Side-chain substitutions in a minibinder against LolB

This site on the outer-membrane lipoprotein LolB from Comamonas poses a mixed chemical problem. Its strands expose arginines among small and polar residues, while a neighboring loop presents proline and leucine, so a helical binder meets charged and greasy surface side by side.

Target sequence: MKPITQLRKTWLTLLMSGAIGSALLTGCALPERQLTPDAAATSQHWSGRMALQVQDSQQQSFSAGFELQGRPENGTLLVFNPLGSIIARLQWTPAGATLQQGAQITTSDSLPELITRLTGNNIPVAALFDWLQGKDTAVTGWKTDLSRIGEGRLRADRSSPPPEASLRIVLDQESR

Starting binder, 68 residues: SEDDLSDDDKPFEAWERRYFLGYLRDYAKLLRAAGFSRAEIEASLRRAYHRWYGPDMSMLEAFLANLQ

The two are predicted to dock like this:
């Protein structure tokens, strides 16, 4: 994958929908406080950008915006194209997971399967909840650098299995 | 250390910025096909790039100079 092809297909679909006249006057309704009750009590929330560079595999490499909410066992990952449109929504509970890309919805009992379907890689999304809090939870084959987490920067490198990959996350200022 | 990229992670950031510019090229084609003017397209691309990679806009401006 030139990393752009899969993301661009989803972005194009969203662009066509939105271009029709997304009336903007409703902004006042959406806003700001819908997450306050439950999510703030026990759930984590992060937003920013993430990039995965896969050694010798540009088709599996990518950069995207993201929003991660919840807990390792029960969460939501939104993936955004570089312009801020949602290109994927991944949701999971102990009962299973769903991945939505445009009109396509895929359900699985395995969150790792859906992450691999989305990104071409088994990124340990559940572990991000610990790593982004500065907890160096061990994941086989991955090595982290949390020294800059207070500045909203995470580095995690996969050395096994091949191909090797480097993951970088940069959080939005409000997220850390 | 491995292919460690320090915090001025220049090679990784350069790669990431090129990835983003590739996305912007395809987006510009779509905006042009939709009838947006060159000026409107450039303004949109500058906002998108600046959000993640500002204030250093040099790579974007070189990209715009070569944009069809």
């Amino acid at each position: 994958m030139k990393p752009i092809t899969q993301l661009r297909k989803t972005w194009l679909t969203l662009l066509m929908s939105g271009a029709i006249g997304s009336a903007l006057l409703t902004g006042c309704a959406l806003p700001e406080r819908q997450l306050t009750p439950d999510a703030a009590a026990t759930s984590q929330h992060w937003s920013g950008r993430m990039a995965l560079q896969v050694q010798d595999s540009q088709q599996q490499s990518f950069s995207a915006g993201f929003e991660l909410q919840g807990r390792p066992e029960n969460g939501t990952l939104l993936v955004f194209n570089p312009l801020g449109s949602i290109i994927a929504r991944l949701q999971w509970t102990p009962a299973g997971a769903t991945l939505q890309q445009g009109a396509q919805i895929t359900t699985s009992d395995s969150l790792p399967e859906l992450i691999t379907r989305l990104t071409g890689n088994n990124i340990p999304v559940a572990a991000l909840f610990d790593w982004l809090q500065g907890k160096d939870t061990a994941v086989t084959g991955w090595k982290t650098d949390l020294s800059r987490i207070g500045e909203g920067r995470l580095r995690a490198d996969r050395s096994s299995p091949p191909p090797e990959a480097s993951l970088r996350i940069v959080l939005d200022q409000e997220s850390r | 250390s491995e292919d460690d990229l320090s915090d001025d992670d220049k090679p990784f950031e350069a790669w990431e910025r090129r990835y983003f510019l590739g996305y912007l090229r395809d987006y510009a084609k779509l905006l042009r096909a939709a009838g947006f003017s060159r000026a409107e397209i450039e303004a949109s691309l500058r906002r998108a790039y600046h959000r993640w990679y500002g204030p250093d806009m040099s790579m974007l401006e070189a990209f715009l100079a070569n944009l069809q």

The structures here are modeled, and every effect on binding is a prediction rather than a measurement. Each trial modifies the template, meaning the best design so far.

Trial 1. With Y23→Q, predicted binding strength is higher than for the starting template. The tyrosine lies against target W11, N81 and P82 and hydrogen-bonds to N81. Glutamine keeps the P82 contact and bonds instead to target R49 and the S63 backbone, while binder Y27 settles against N81 and P82. The slimmer residue may let the helix seat better. Q23 is carried forward.

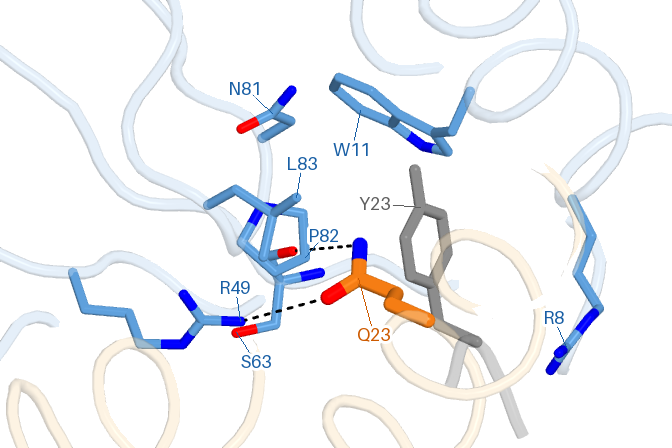
Y23→Q, with the old side chain gray, the new one orange, and target residues including R49, S63, N81 and P82 blue. Throughout, dashed lines are the polar contacts of just the one model drawn; the description keeps to bonds found in a majority of the models.

Trial 2. A48→Y leaves the binder's modeled hold far looser than the template's. The alanine just grazes target P82 and L83, and the variant cannot be placed reliably. There is probably too little room for a ring beside that loop.

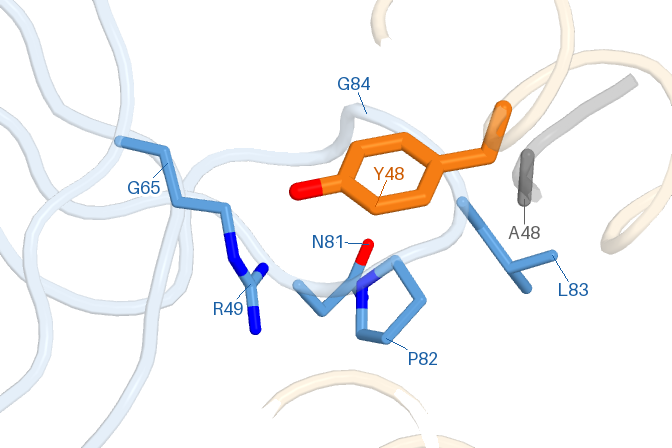
A48→Y beside target N81, P82 and L83.

Trial 3. The D26→N variant is predicted to bind much less strongly. D26 pairs with target R8 in the starting design, but has no persistent partner in the current template, and asparagine finds none either. The contacts do not explain this loss.

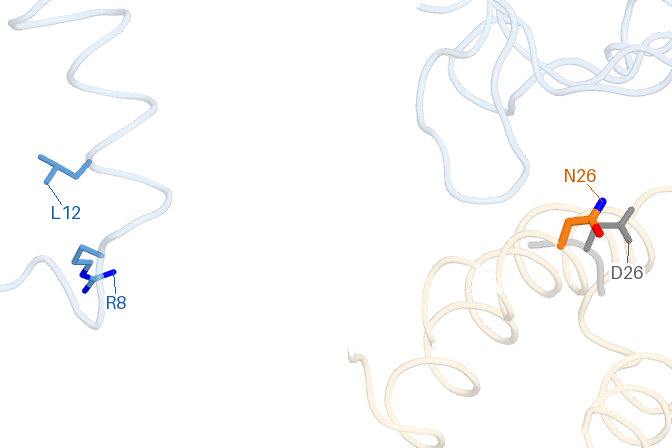
D26→N with target R8 and L12.

Trial 4. Between E16→K and the template, the computed advantage goes heavily to the template. E16 forms a salt bridge with target R49, hydrogen-bonds to S63 and rests on A51. The variant has no dependable docking geometry, plausibly because lysine brings a positive charge up to the arginine.

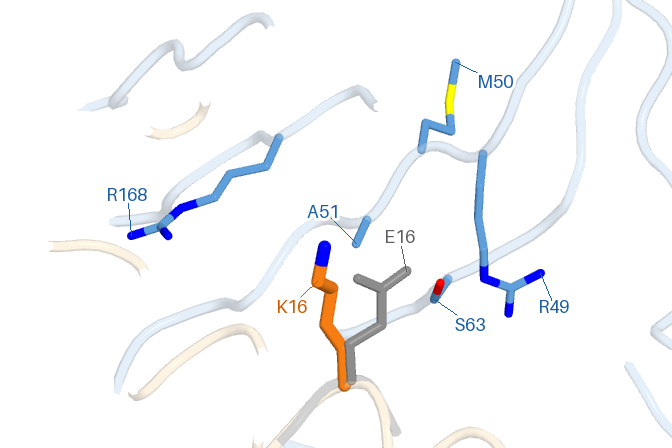
E16→K, laid onto the earlier pose, with target R49, A51 and S63.

Trial 5. For E13→D, predicted binding strength is about level with the template. The shorter acid gives up a salt bridge to target R153, which suggests that this pair contributes little. The template keeps E13.

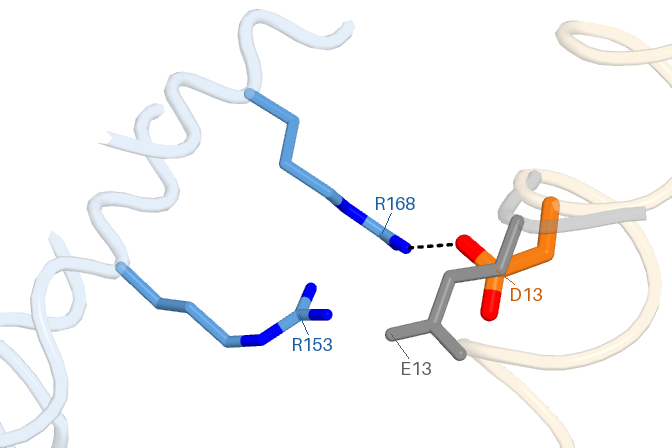
E13→D with target R153 and R168.

Trial 6. Together, D9→K and F20→R leave the predicted hold far looser. D9 pairs with target R148 and R168, and F20 lies against target R49 and P82. Both substitutions add positive charge near arginines, so repulsion is plausible, but the variant's placement is uncertain and neither can be singled out.

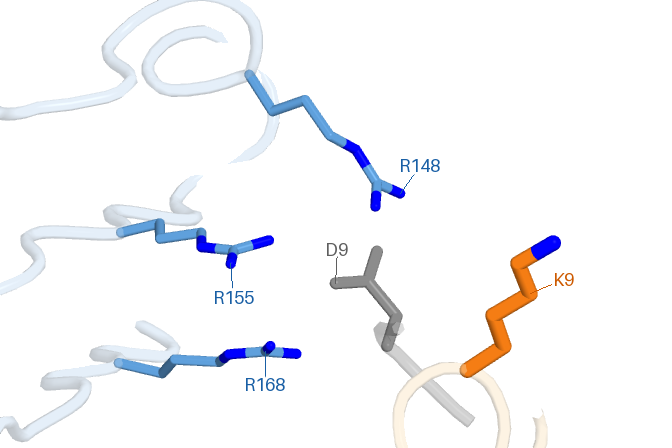
D9→K, laid onto the earlier pose, with target R148, R155 and R168.

Trial 7. The variant with K10→R and W52→Q is expected to bind much more weakly. K10 has no lasting target contact, whereas W52 covers target G48, R49 and D172. Losing the broad indole is the likelier cause, although the substitutions are not separated and no clear bound arrangement emerges.

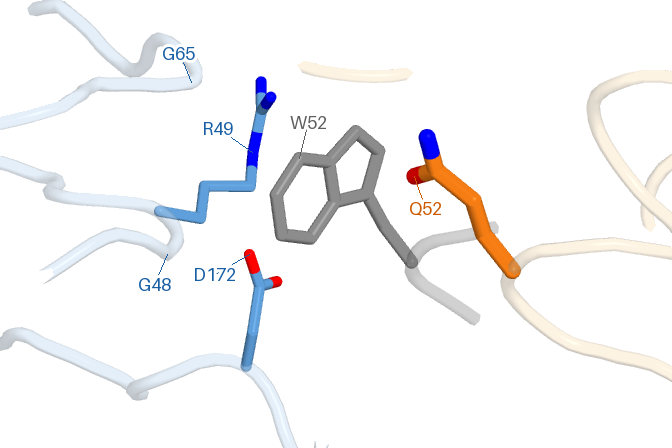
W52→Q, laid onto the earlier pose, with target G48, R49, G65 and D172.

Trial 8. Setting Y19→R with S44→I against the template, the predicted advantage lies with the variant. Y19 rests on target F62 and S63; arginine instead lies along S61 and donates hydrogen bonds to the Q58 side chain and the backbones of Q58 and S61. Isoleucine presses against target L83, which serine only brushes. Binder W15 also gains packing against target Q58, while Q23 loses its bond to target R49. Either substitution could account for the gain, and both are carried forward.

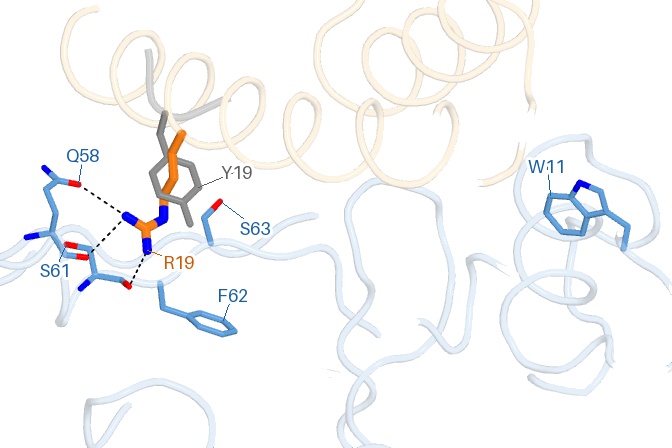
Y19→R with target Q58, S61, F62 and S63.

Trial 9. With Y53→Q, computed binding strength falls far below the template's. The tyrosine hydrogen-bonds to target R49, and the variant has no well-defined position on the target. Glutamine can also form hydrogen bonds, so what it lacks may be the ring's reach or packing surface.

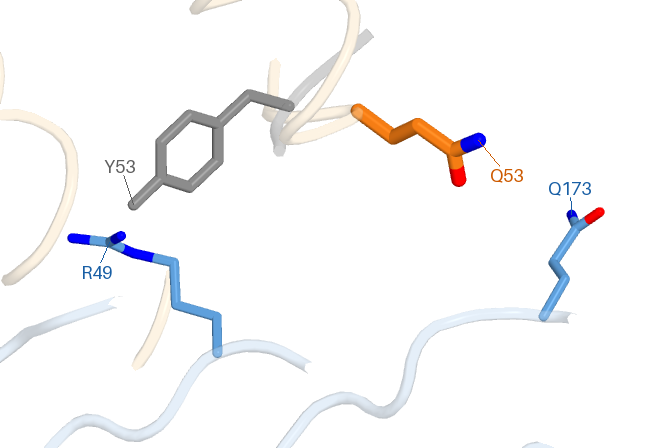
Y53→Q, laid onto the earlier pose, with target R49 and Q173.

Trial 10. L31→Q with R47→P leaves the modeled grip much looser. Neither position steadily touches the target before or after, yet binder E16 and Y27 lose hydrogen bonds to target S63 and N81, respectively, as binder L24 meets target P82. The effect looks indirect: proline may disrupt the second helix, or glutamine may weaken the binder's own packing.

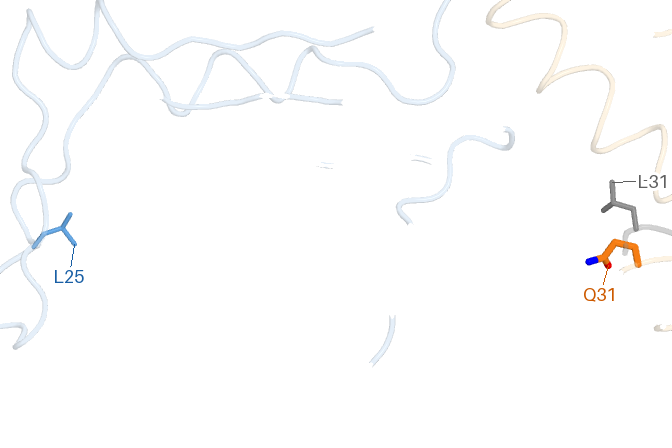
L31→Q with target L25.

Trial 11. The L31→M variant is predicted to bind about as strongly as the template. Leucine makes no regular target contact, and methionine only skims target L83. The two hydrophobic residues appear interchangeable here, and L31 stays.

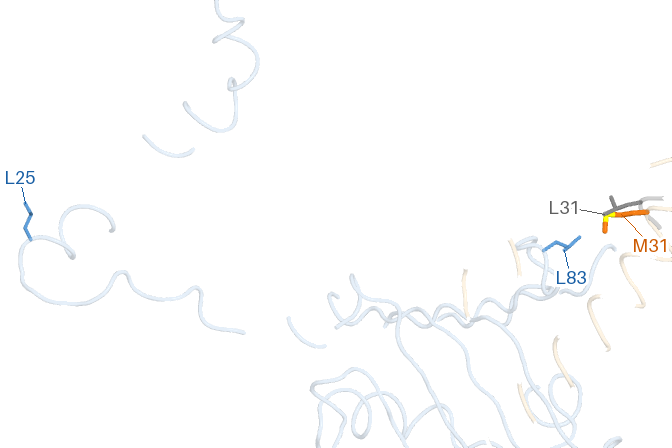
L31→M with target L25 and L83.

Trial 12. Comparing D8→Y plus F20→E with the template, the prediction strongly favors the template. The substitutions remove an acid paired with target R155 and a ring lying on target R49 and P82, leaving no trustworthy model of the complex. Either charge at binder position 20 has now accompanied a large loss, though never as a lone substitution.

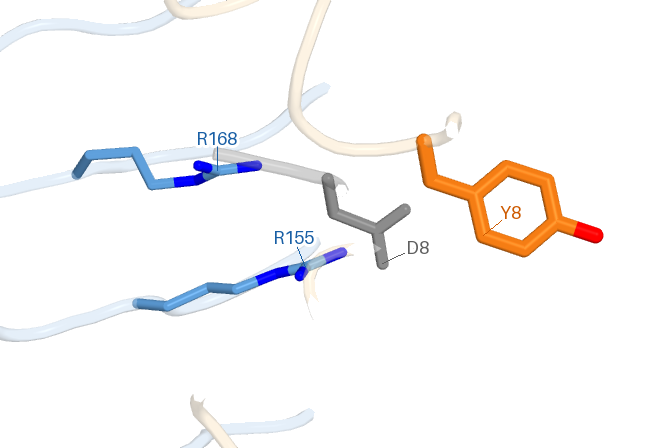
D8→Y, laid onto the earlier pose, with target R155 and R168.

Trial 13. For Y53→F, predicted binding strength is higher than for the template. Without the hydroxyl, the ring packs against target R49 instead of hydrogen-bonding to it. Binder W52 regains a backbone hydrogen bond to that arginine, F20 loses contact with it, and R19 replaces E16 in bonding to target S63. Taken with the glutamine result, this suggests that the ring is what counts. F53 is carried forward.

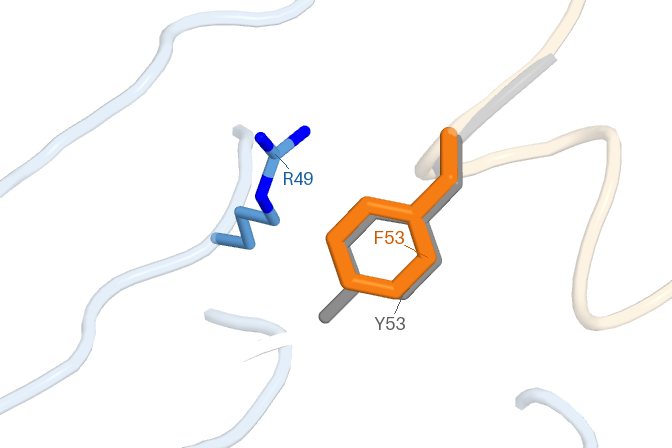
Y53→F beside target R49.

Trial 14. F12→I leaves the computed hold far looser. Phenylalanine spreads across target A51, Q53, S166 and R168, and the variant finds no convincing fit. A shorter, β-branched side chain probably cannot cover this patch of sheet, even though it is hydrophobic.

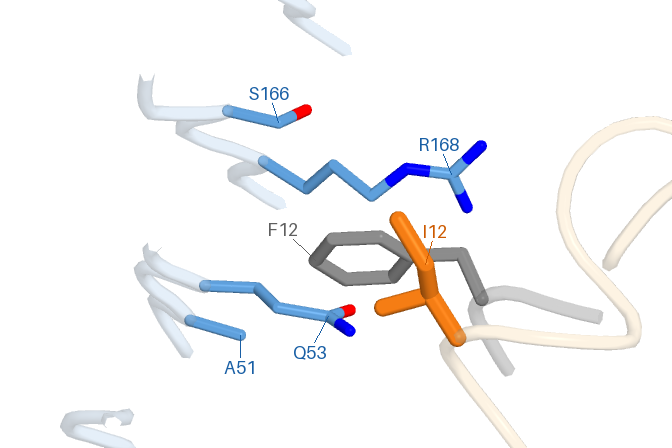
F12→I with target A51, Q53, S166 and R168.

Trial 15. The L5→Y variant is expected to bind about as well as the template. Leucine makes only glancing contact with target R148, and tyrosine has no consistent partner, so the position seems peripheral. L5 stays.

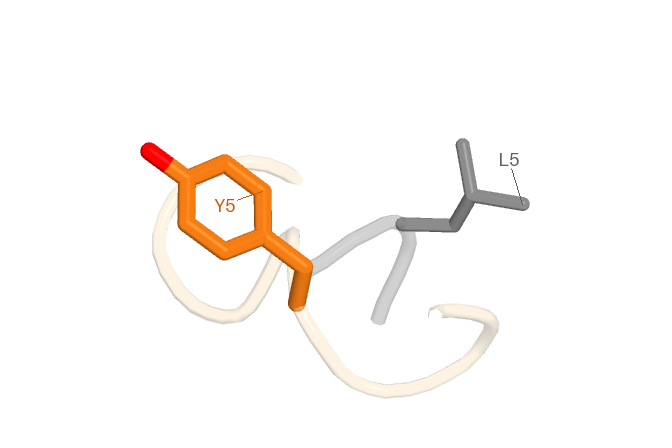
L5→Y, with the old binder laid onto the new pose and no target residue close enough to draw.

Trial 16. Between Q23→E with A48→L and the template, the modeled advantage goes to the template by a wide margin. Position 23 still rests on target P82, and position 48 still grazes P82 and L83, but the binder shifts and its Y27 loses hold of target N81 and P82. Crowding at 48 would fit the earlier tyrosine result, although the new charge at 23 may also contribute.

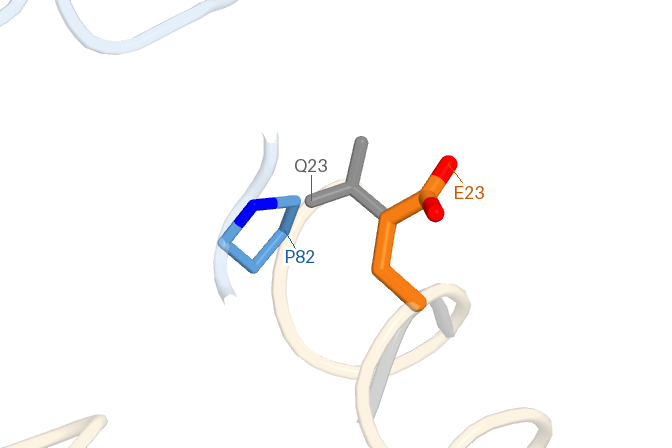
Q23→E beside target P82, with the old binder laid onto the new pose.

The best design overall is the template from trial 13, which carries Y19→R, Y23→Q, S44→I and Y53→F and is predicted to bind far more strongly than the start.

Final sequence: SEDDLSDDDKPFEAWERRRFLGQLRDYAKLLRAAGFSRAEIEAILRRAYHRWFGPDMSMLEAFLANLQ

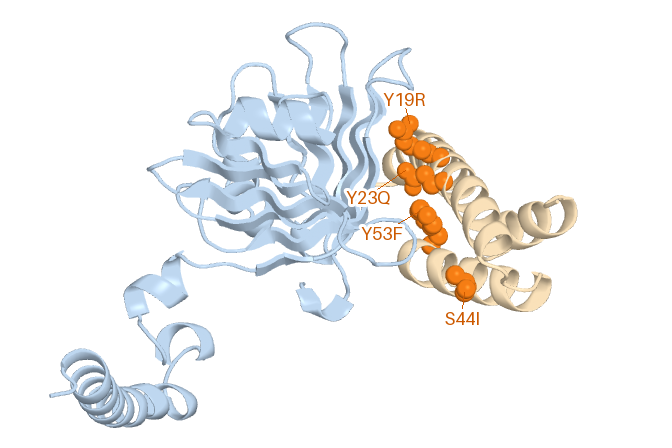
The final complex, with the target pale blue, the binder pale orange, and side chains that differ from the start as orange spheres.

The predictions favor a binder that meets the target's arginines with acids: D8 at R155, D9 at R148 and R168, and E16 at R49, though of these only E16 is tested alone. They also favor aromatic rings on the sheet, with binder F12 and W15 over target A51 and Q53, and binder W52 and F53 against target R49. The evidence for rings is most direct at positions 12 and 53.

Along the target's N81 to L83 loop, the favored binder presents F20, Y27, a glutamine at 23 and a small residue at 48. Binder R19, bonding around target Q58 and S61, and the hydrophobic I44, against target L83, are favored as a pair. Binder positions 5, 13 and 31 tolerate tyrosine, aspartate and methionine, respectively. The predictions argue against positive charge at 16, bulk at 48, and losing the ring at 12 or 53. Less certainly, because the substitutions come in pairs, they also discourage losing the acids at 8 and 9, charging position 20, replacing W52 with a small polar residue, or putting proline in the second helix.